# A nanobody interface with a PilZ domain-containing protein

The starting design was a 123-residue nanobody (VHH) directed at a PilZ domain-containing protein from Acidobacteriota.

Target sequence: MSERKIRAYVDIPTHLGPDVTMNQTITNISLSGCLVITGTQLNVGSTLSLSIPVSGGKLLRLKGRVVREHRQDGYGIGFEEMPDKDRRELALLIAETDERELT

Starting nanobody: QVQLQESGGGLVQAGGSLRLSCTASGRTSNIDIMGWFRQAPGKDREFVAAINWGGGSTDNAGSVKGRFTISRDNAKNTVYLQMNSLKPEDTAVYYCAAFVKSGRRRPSITLYWGQGTQVTVSS

The two are predicted to dock like this:
Amino acid sequence: MSERKIRAYVDIPTHLGPDVTMNQTITNISLSGCLVITGTQLNVGSTLSLSIPVSGGKLLRLKGRVVREHRQDGYGIGFEEMPDKDRRELALLIAETDERELT
Amino acid sequence: QVQLQESGGGLVQAGGSLRLSCTASGRTSNIDIMGWFRQAPGKDREFVAAINWGGGSTDNAGSVKGRFTISRDNAKNTVYLQMNSLKPEDTAVYYCAAFVKSGRRRPSITLYWGQGTQVTVSS
């Protein structure tokens, strides 16, 4: 789990119009989930997509579900099953953002 | 719980080749992903290559594509990095990384690092 704060695009489906895309802070990213810090009300059980900037100017797109409220302005997100390629990309992001000193 | 031991680093002339190895020991029954990262003096750690343990799919950083190949031997819990057409810019300490699944009731994935092996490419 990485505690580093990361900026990501969060796409929230709407019933009446186009999806809402927000640039939000995420933290505590792991291979299974993360925390999204947002002032926007999200519904537990709803789905969303995250697009996370990674090396090379690319976006890692993940699908997730809101699994809990965390305090007043955060939500725990559980990631849906993903292809091996996407799992590998997420693992690389976690390793690149791991702040542990190696020397 | 898991120890990673790199080997195979050294001094090589530009254009040369090296093969790095990393062997995982300890509680290794659920390795998920293994890979290589490198860090040159004064620079941030950067991704080099990774392999999914179960399916064997791989990825490489753009800067090493076509020159480096990652592979694995599941029976030995070992990952390899074949490094061809080496350039002075490849000079760095190379670190093995492993994501290992643990726990039964609340499974978690733990990131382990090796101690590193120096690769020096002279011009």

Residues are numbered sequentially along each chain, without an antibody numbering scheme. All structures were predicted, and each effect was derived by comparing computed interfaces, not by measurement.

The nanobody lay along a helical stretch of the target. In CDR1, Asp32 formed a salt bridge with target Arg87, while CDR2 gathered around target Arg88. Phe99 in CDR3 covered a nonpolar patch formed by target Leu31, Ala91, Ile94 and Ala95, and framework residues extended the interface from target Leu92 to Leu102. Each trial applied one or more swaps to the best nanobody so far, termed the template.

## CDR2 and other contacts along the target helix

In trial 1, the mutant combining Asn52→Tyr, Thr58→Tyr, Asp59→Tyr and Phe99→Leu was predicted to bind less avidly than the template. The three original CDR2 residues had all contacted target Arg88, with Asn52 and Thr58 forming hydrogen bonds. The mutant could not be placed reliably, so crowding by the tyrosines and poorer coverage of the nonpolar patch by leucine remained possible, inseparable causes.

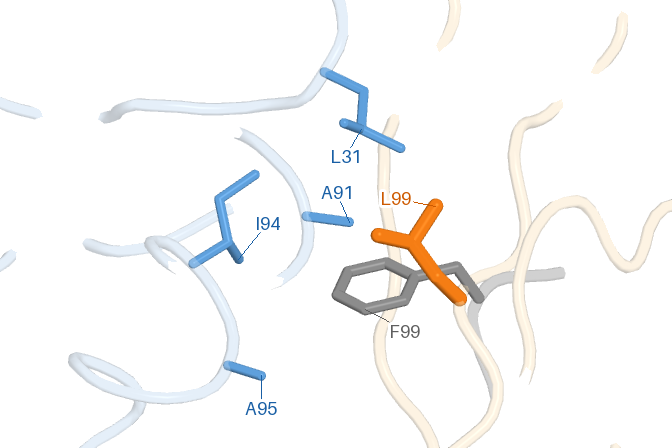
Phe99→Leu overlaid on the template pose, with the old side chain gray, the new one orange, and target Leu31, Ala91, Ile94 and Ala95 blue. In every panel, a dashed line is a polar contact in that particular model; the text follows the consensus of the predictions, so the two can differ.

In trial 2, predicted binding by the Asp59→Leu variant trailed far behind that of the template. Asp59 had rested against target Arg88, close to the like charge of target Glu89. Leucine removed that potential repulsion but left no dependable pose, suggesting that a carboxylate beside the arginine was worth more than it cost.

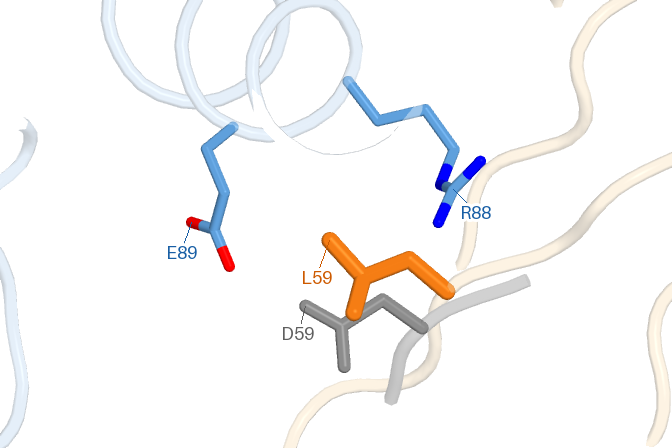
Asp59→Leu with target Arg88 and Glu89.

Trial 3 combined Gly55→Leu, Asp59→Leu, Phe99→Leu and Ile109→Asn, and the variant's modelled binding greatly underperformed the template. Gly55 had only grazed target Asp84, whereas Phe99 and Ile109 had both lain against target Leu31. No reliable arrangement emerged. Since Asp59→Leu was very damaging alone, the result said little about the other swaps.

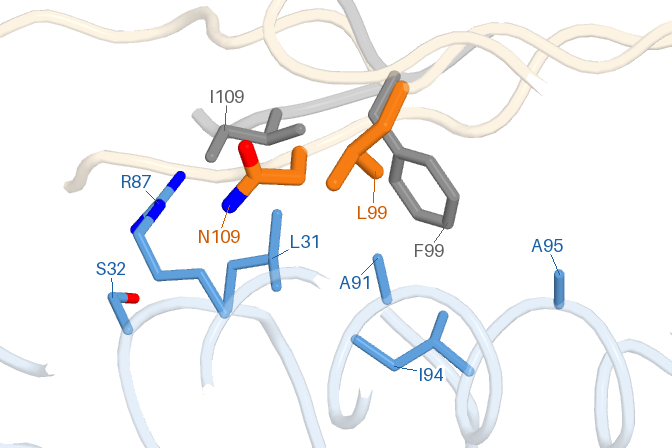
Phe99→Leu and Ile109→Asn overlaid on the template pose, with target Leu31, Ala91, Ile94 and Ala95.

In trial 4, the nanobody carried Asp32→Ser, Ala50→Met, Asn52→Lys and Ile109→Phe, and was computed to bind far more weakly than the template. The swaps removed the acid paired with target Arg87, added bulk and positive charge beside target Arg88, and enlarged a side chain touching target Leu31. Its pose was uncertain, although a poorer charge match to the arginines was a plausible contributor.

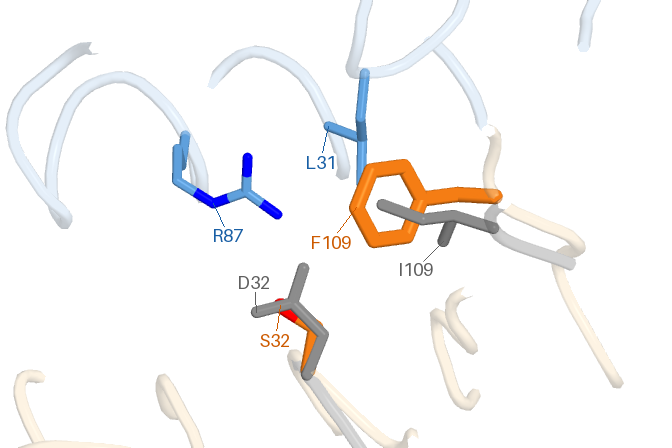
Ile109→Phe and Asp32→Ser overlaid on the template pose, with target Leu31 and Arg87.

The Asp59→Val mutant of trial 5 was expected to bind less avidly than the template. The penalty was smaller than with leucine, but the nanobody again lacked a well-defined position. Neither aliphatic side chain appeared to substitute for an acid next to target Arg88.

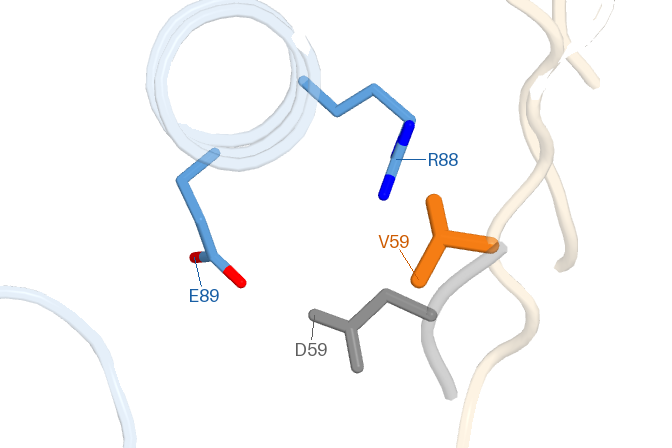
Asp59→Val with target Arg88 and Glu89.

## The flanks of CDR3 and CDR2

In trial 6, modelled binding by the variant with Ile109→Trp and Leu111→Trp resembled that of the template, which was retained. Trp109 kept the contact with target Leu31. Trp111 spread over target Ala91, Leu92, Ile94 and Ala95 and hydrogen-bonded to the Ala91 backbone. Losses elsewhere may have offset these gains, including the hydrogen bond from nanobody Arg45 to the backbone of target Arg100.

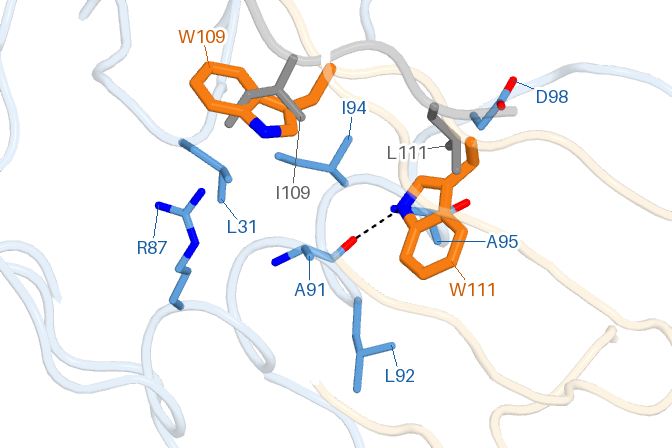
Leu111→Trp and Ile109→Trp with target Leu31, Ala91, Leu92, Ile94, Ala95 and Asp98.

In trial 7, the Thr58→Tyr variant's predicted binding outperformed the template, and the swap was carried forward. Thr58 had made a backbone hydrogen bond to target Arg88, which the tyrosine only brushed. Elsewhere, nanobody Asp59 was no longer close to target Glu89, and nanobody Phe37 lost contact with target Leu92. Reduced repulsion may have helped, but the tyrosine's own contacts did not explain the gain.

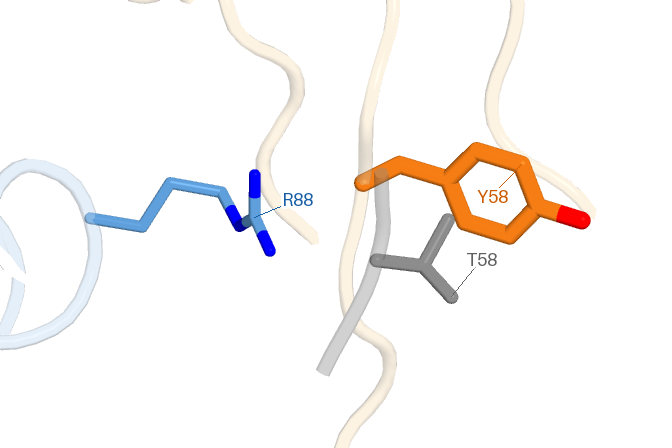
Thr58→Tyr with target Arg88.

Trial 8 introduced Thr110→Ser, giving a nanobody that matched the template in computed binding. Neither residue made a persistent target contact, consistent with the loss of a methyl group mattering little. The swap was not kept.

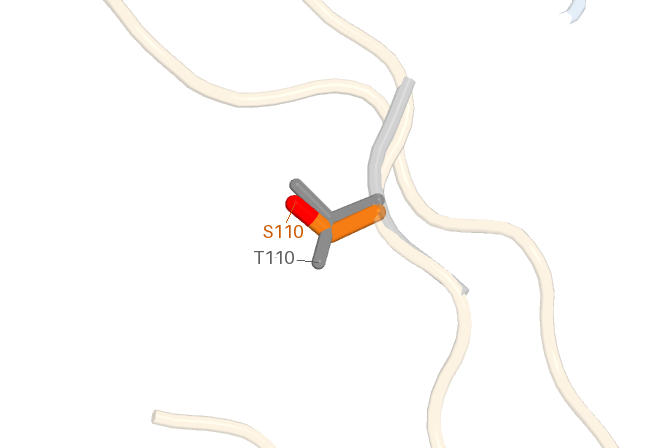
Thr110→Ser, with no target residue near enough to be drawn.

## CDR1, CDR2 and the target arginines

In trial 9, the mutant bearing Asp32→Ser, Ile33→Asn, Asp59→Ser and Arg106→Leu was predicted to bind much less avidly than the template. In this template, Asp32 and Asp59 formed salt bridges with target Arg87 and Arg88, respectively, and Ile33 lay against both arginines and target Ala91. The mutant had no trustworthy pose. Removing both acids and a nonpolar contact probably outweighed any relief of repulsion between nanobody Arg106 and target Arg68.

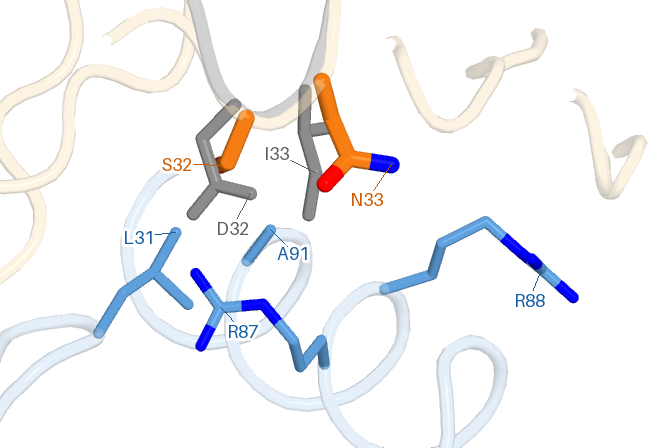
Ile33→Asn and Asp32→Ser overlaid on the template pose, with target Leu31, Arg87, Arg88 and Ala91.

In trial 10, computed binding by the Ile33→Val variant fell far below that of the template. Valine is only one carbon smaller, yet the complex could no longer be modelled with confidence. This particular template may have depended on the reach of isoleucine across target Arg87, Arg88 and Ala91.

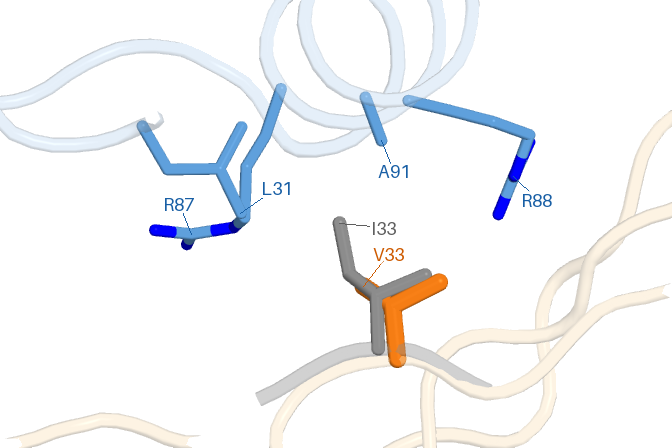
Ile33→Val with target Leu31, Arg87, Arg88 and Ala91.

Trial 11 brought together Ile33→Trp, Asp59→Ile, Phe99→Met and Ile109→Leu, and the variant's predicted binding substantially underperformed the template. These swaps reshaped the nonpolar surface facing target Leu31, Ala91 and Ile94 and removed the acid paired with target Arg88. No pose was established, and steric mismatch could not be separated from the lost charge.

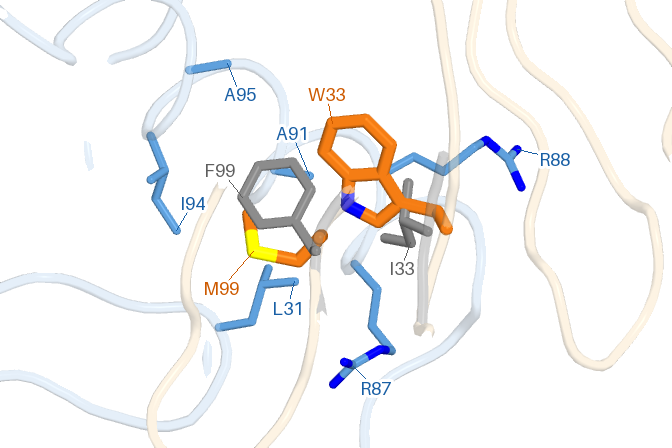
Ile33→Trp and Phe99→Met overlaid on the template pose, with target Leu31, Arg87, Arg88, Ala91, Ile94 and Ala95.

In trial 12, the nanobody carrying Asp32→Glu and Tyr58→Gln fell short of the template in modelled binding. Glutamate preserved the salt bridge to target Arg87, and glutamine, like tyrosine, scarcely reached target Arg88. The contacts therefore did not account for the decline.

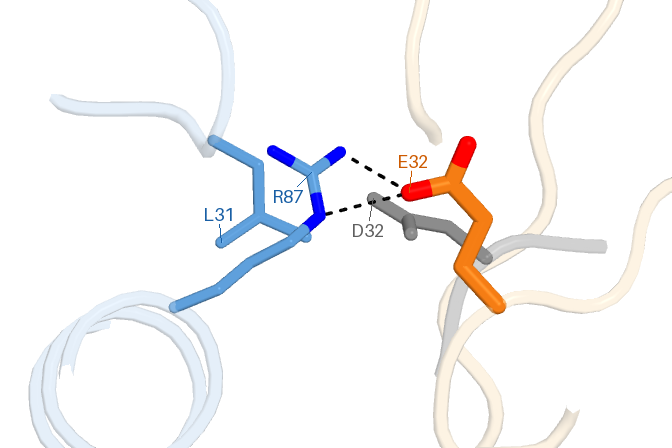
Asp32→Glu with target Leu31 and Arg87.

The Ser57→Asp and Asp59→His double mutant of trial 13 was expected to bind far less avidly than the template. Ser57 had held target Arg88 through hydrogen bonds, and Asp59 through a salt bridge. The mutant's placement was unreliable, suggesting that an acid moved to position 57 could not reproduce this arrangement.

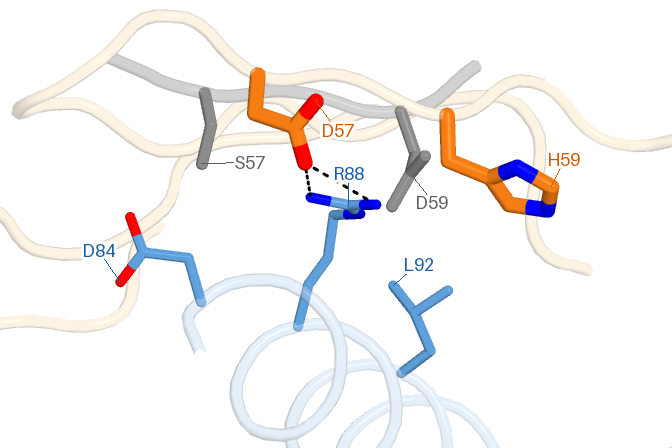
Ser57→Asp and Asp59→His with target Asp84, Arg88 and Leu92.

In trial 14, predicted binding by the variant with Asp32→Asn and Ile51→Thr lagged far behind that of the template. Asparagine resembles aspartate in shape but cannot form its salt bridge to target Arg87. Ile51 had hardly touched target Arg88, although it may have supported CDR2 internally. No credible pose emerged, and either swap could have been responsible.

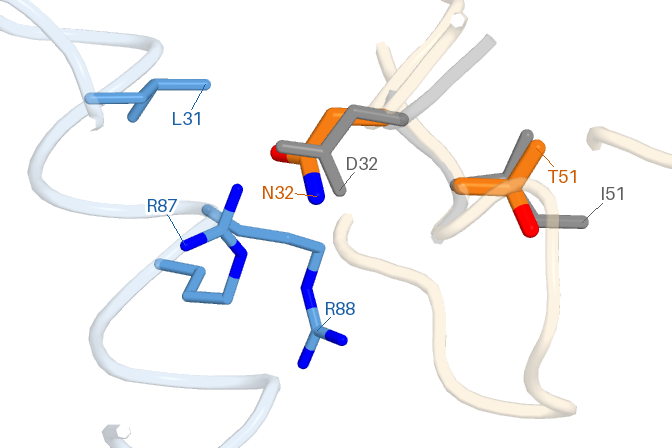
Asp32→Asn and Ile51→Thr overlaid on the template pose, with target Leu31, Arg87 and Arg88.

## The CDR3 loop and its surroundings

In trial 15, the Lys101→Tyr variant's computed binding underperformed the template. Both residues made only glancing contact with target Arg87, but nanobody Ile33 lost its packing against target Ala91. The penalty may thus have been indirect.

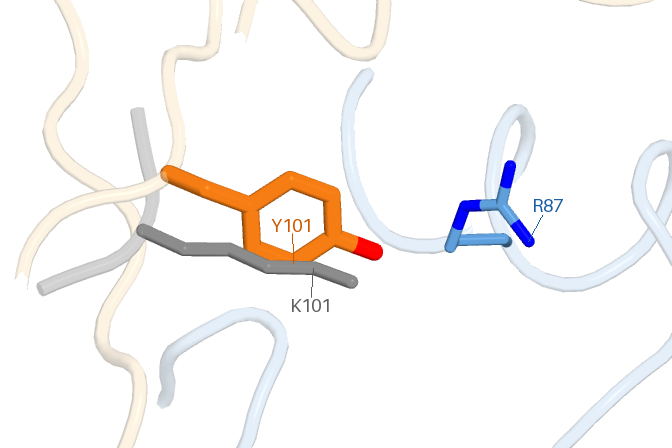
Lys101→Tyr with target Arg87.

Trial 16 introduced Arg105→Tyr, which left predicted binding level with the template. Neither side chain engaged the target consistently, so the aromatic ring apparently had no surface to exploit in this setting. The template was unchanged.

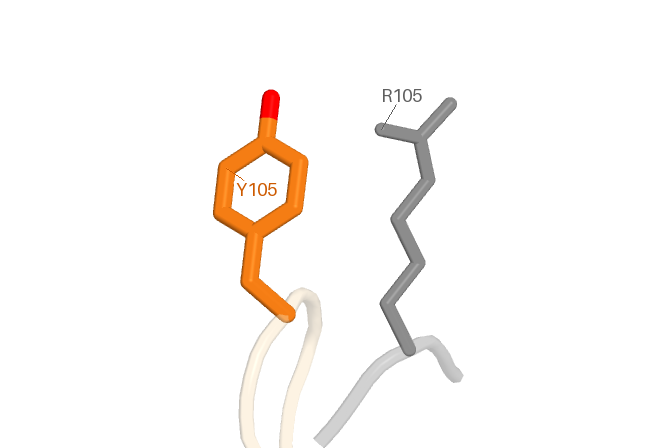
Arg105→Tyr, with the template overlaid on the new pose and no target residue near enough to be drawn.

The Phe99→Trp mutant of trial 17 was predicted to bind much less avidly than the template. Phenylalanine had fitted against target Leu31, Ala91 and Ile94, whereas the mutant found no convincing position. The larger indole ring may have been too bulky for this site.

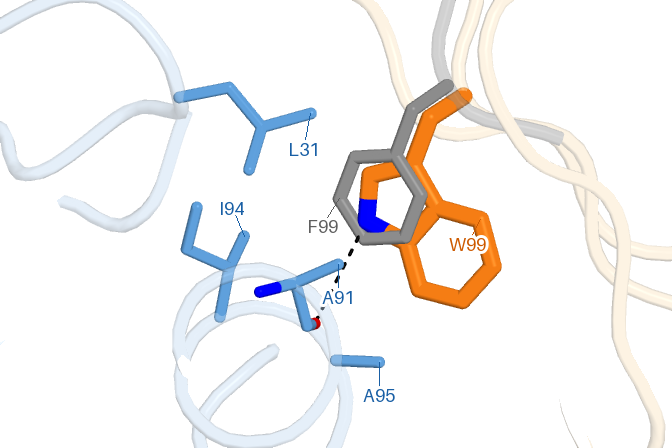
Phe99→Trp with target Leu31, Ala91, Ile94 and Ala95.

In trial 18, modelled binding by the variant with Tyr58→Ser and Val100→Asp far surpassed that of the template, and both swaps were carried forward. Position 58 still only skimmed target Arg88, and Asp100 just reached target Leu31, where valine had made no steady contact. Elsewhere, nanobody Asp32 and Ile33 gained packing against target Leu31 as nanobody Ile109 lost it, and nanobody Phe99 regained target Ala95. Nanobody Arg106 also ceased to lie near the like charge of target Arg68. The loops appeared to have settled into a better fit, which could not be credited to either swap alone.

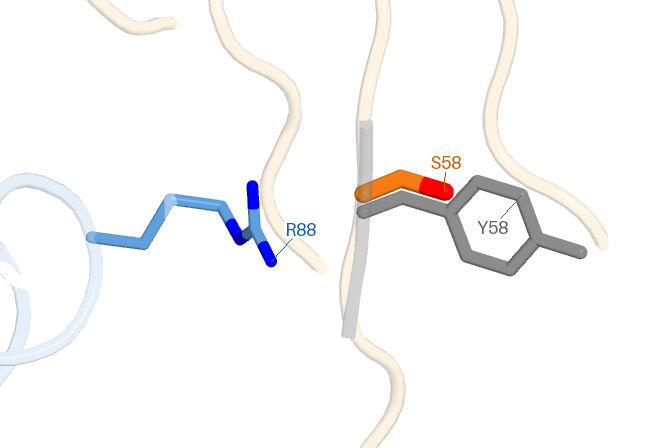
Tyr58→Ser with target Arg88.

Trial 19 combined Ile33→Val, Arg104→Gly, Arg105→Tyr and Arg106→His; the variant's predicted binding outperformed the template, and all four swaps were kept. None of the three arginines had held a steady target contact. Gly104 now made backbone hydrogen bonds to target Ser30 and Ser32. Tyr105 made another to target Asn28 and lay against the target's strand residues Cys34, Val67 and Gly76, while His106 lightly touched target Asn28. Val33 retained only target Ala91 among the partners of isoleucine.

On an earlier template, Arg105→Tyr alone had been neutral and Ile33→Val alone very harmful. The flexibility of glycine, the reduced positive charge or the swaps from trial 18 may have let CDR3 reach the strands, lessening the reliance on position 33.

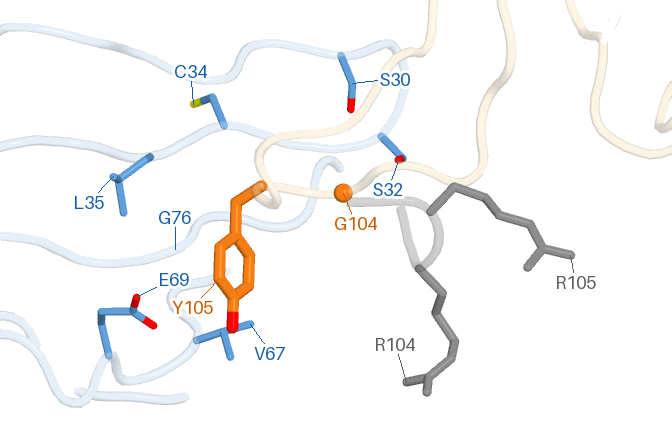
Arg105→Tyr and Arg104→Gly, with the template overlaid on the new pose, beside target Ser30, Ser32, Cys34, Val67 and Gly76.

## The interface as a whole

The trial 19 variant was the best design overall, with a confidently modelled interface and far better predicted binding than the starting nanobody. Its net swaps were Ile33→Val, Thr58→Ser, Val100→Asp, Arg104→Gly, Arg105→Tyr and Arg106→His.

Final nanobody: QVQLQESGGGLVQAGGSLRLSCTASGRTSNIDVMGWFRQAPGKDREFVAAINWGGGSSDNAGSVKGRFTISRDNAKNTVYLQMNSLKPEDTAVYYCAAFDKSGGYHPSITLYWGQGTQVTVSS

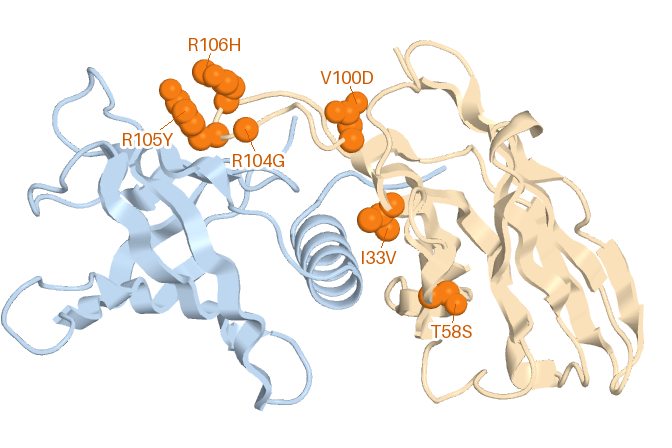
The final complex, with the target pale blue, the nanobody pale orange and side chains that differ from the start as orange spheres.

The predictions favored acidic and small polar partners for the target's helical arginines: Asp32 for target Arg87, and Asn52 and Ser57 for target Arg88. The target's nonpolar surface at Leu31, Ala91, Ile94 and Ala95 suited phenylalanine at nanobody position 99, flanked by hydrophobic residues at 33 and 111. Framework Phe37, Arg45, Phe47, Tyr95 and Trp113 covered the adjoining helix and loop but were never varied. The best design also used Gly104 and Tyr105 to bring backbone hydrogen bonds to the target loop around Ser30 and an aromatic ring to the neighboring strands, a benefit seen only in combination with other swaps.

The predictions disfavored tryptophan at nanobody position 99, tyrosine at 101 and shortening Ile33 without accompanying changes. Every variant that replaced nanobody Asp32 fared worse, although that position was never changed alone. Every replacement of nanobody Asp59 also fared worse, even though it was not among the final design's contacts. Overall, the predictions favored keeping both acids and the close nonpolar fit on the helix, while extending the interface with a less arginine-rich CDR3.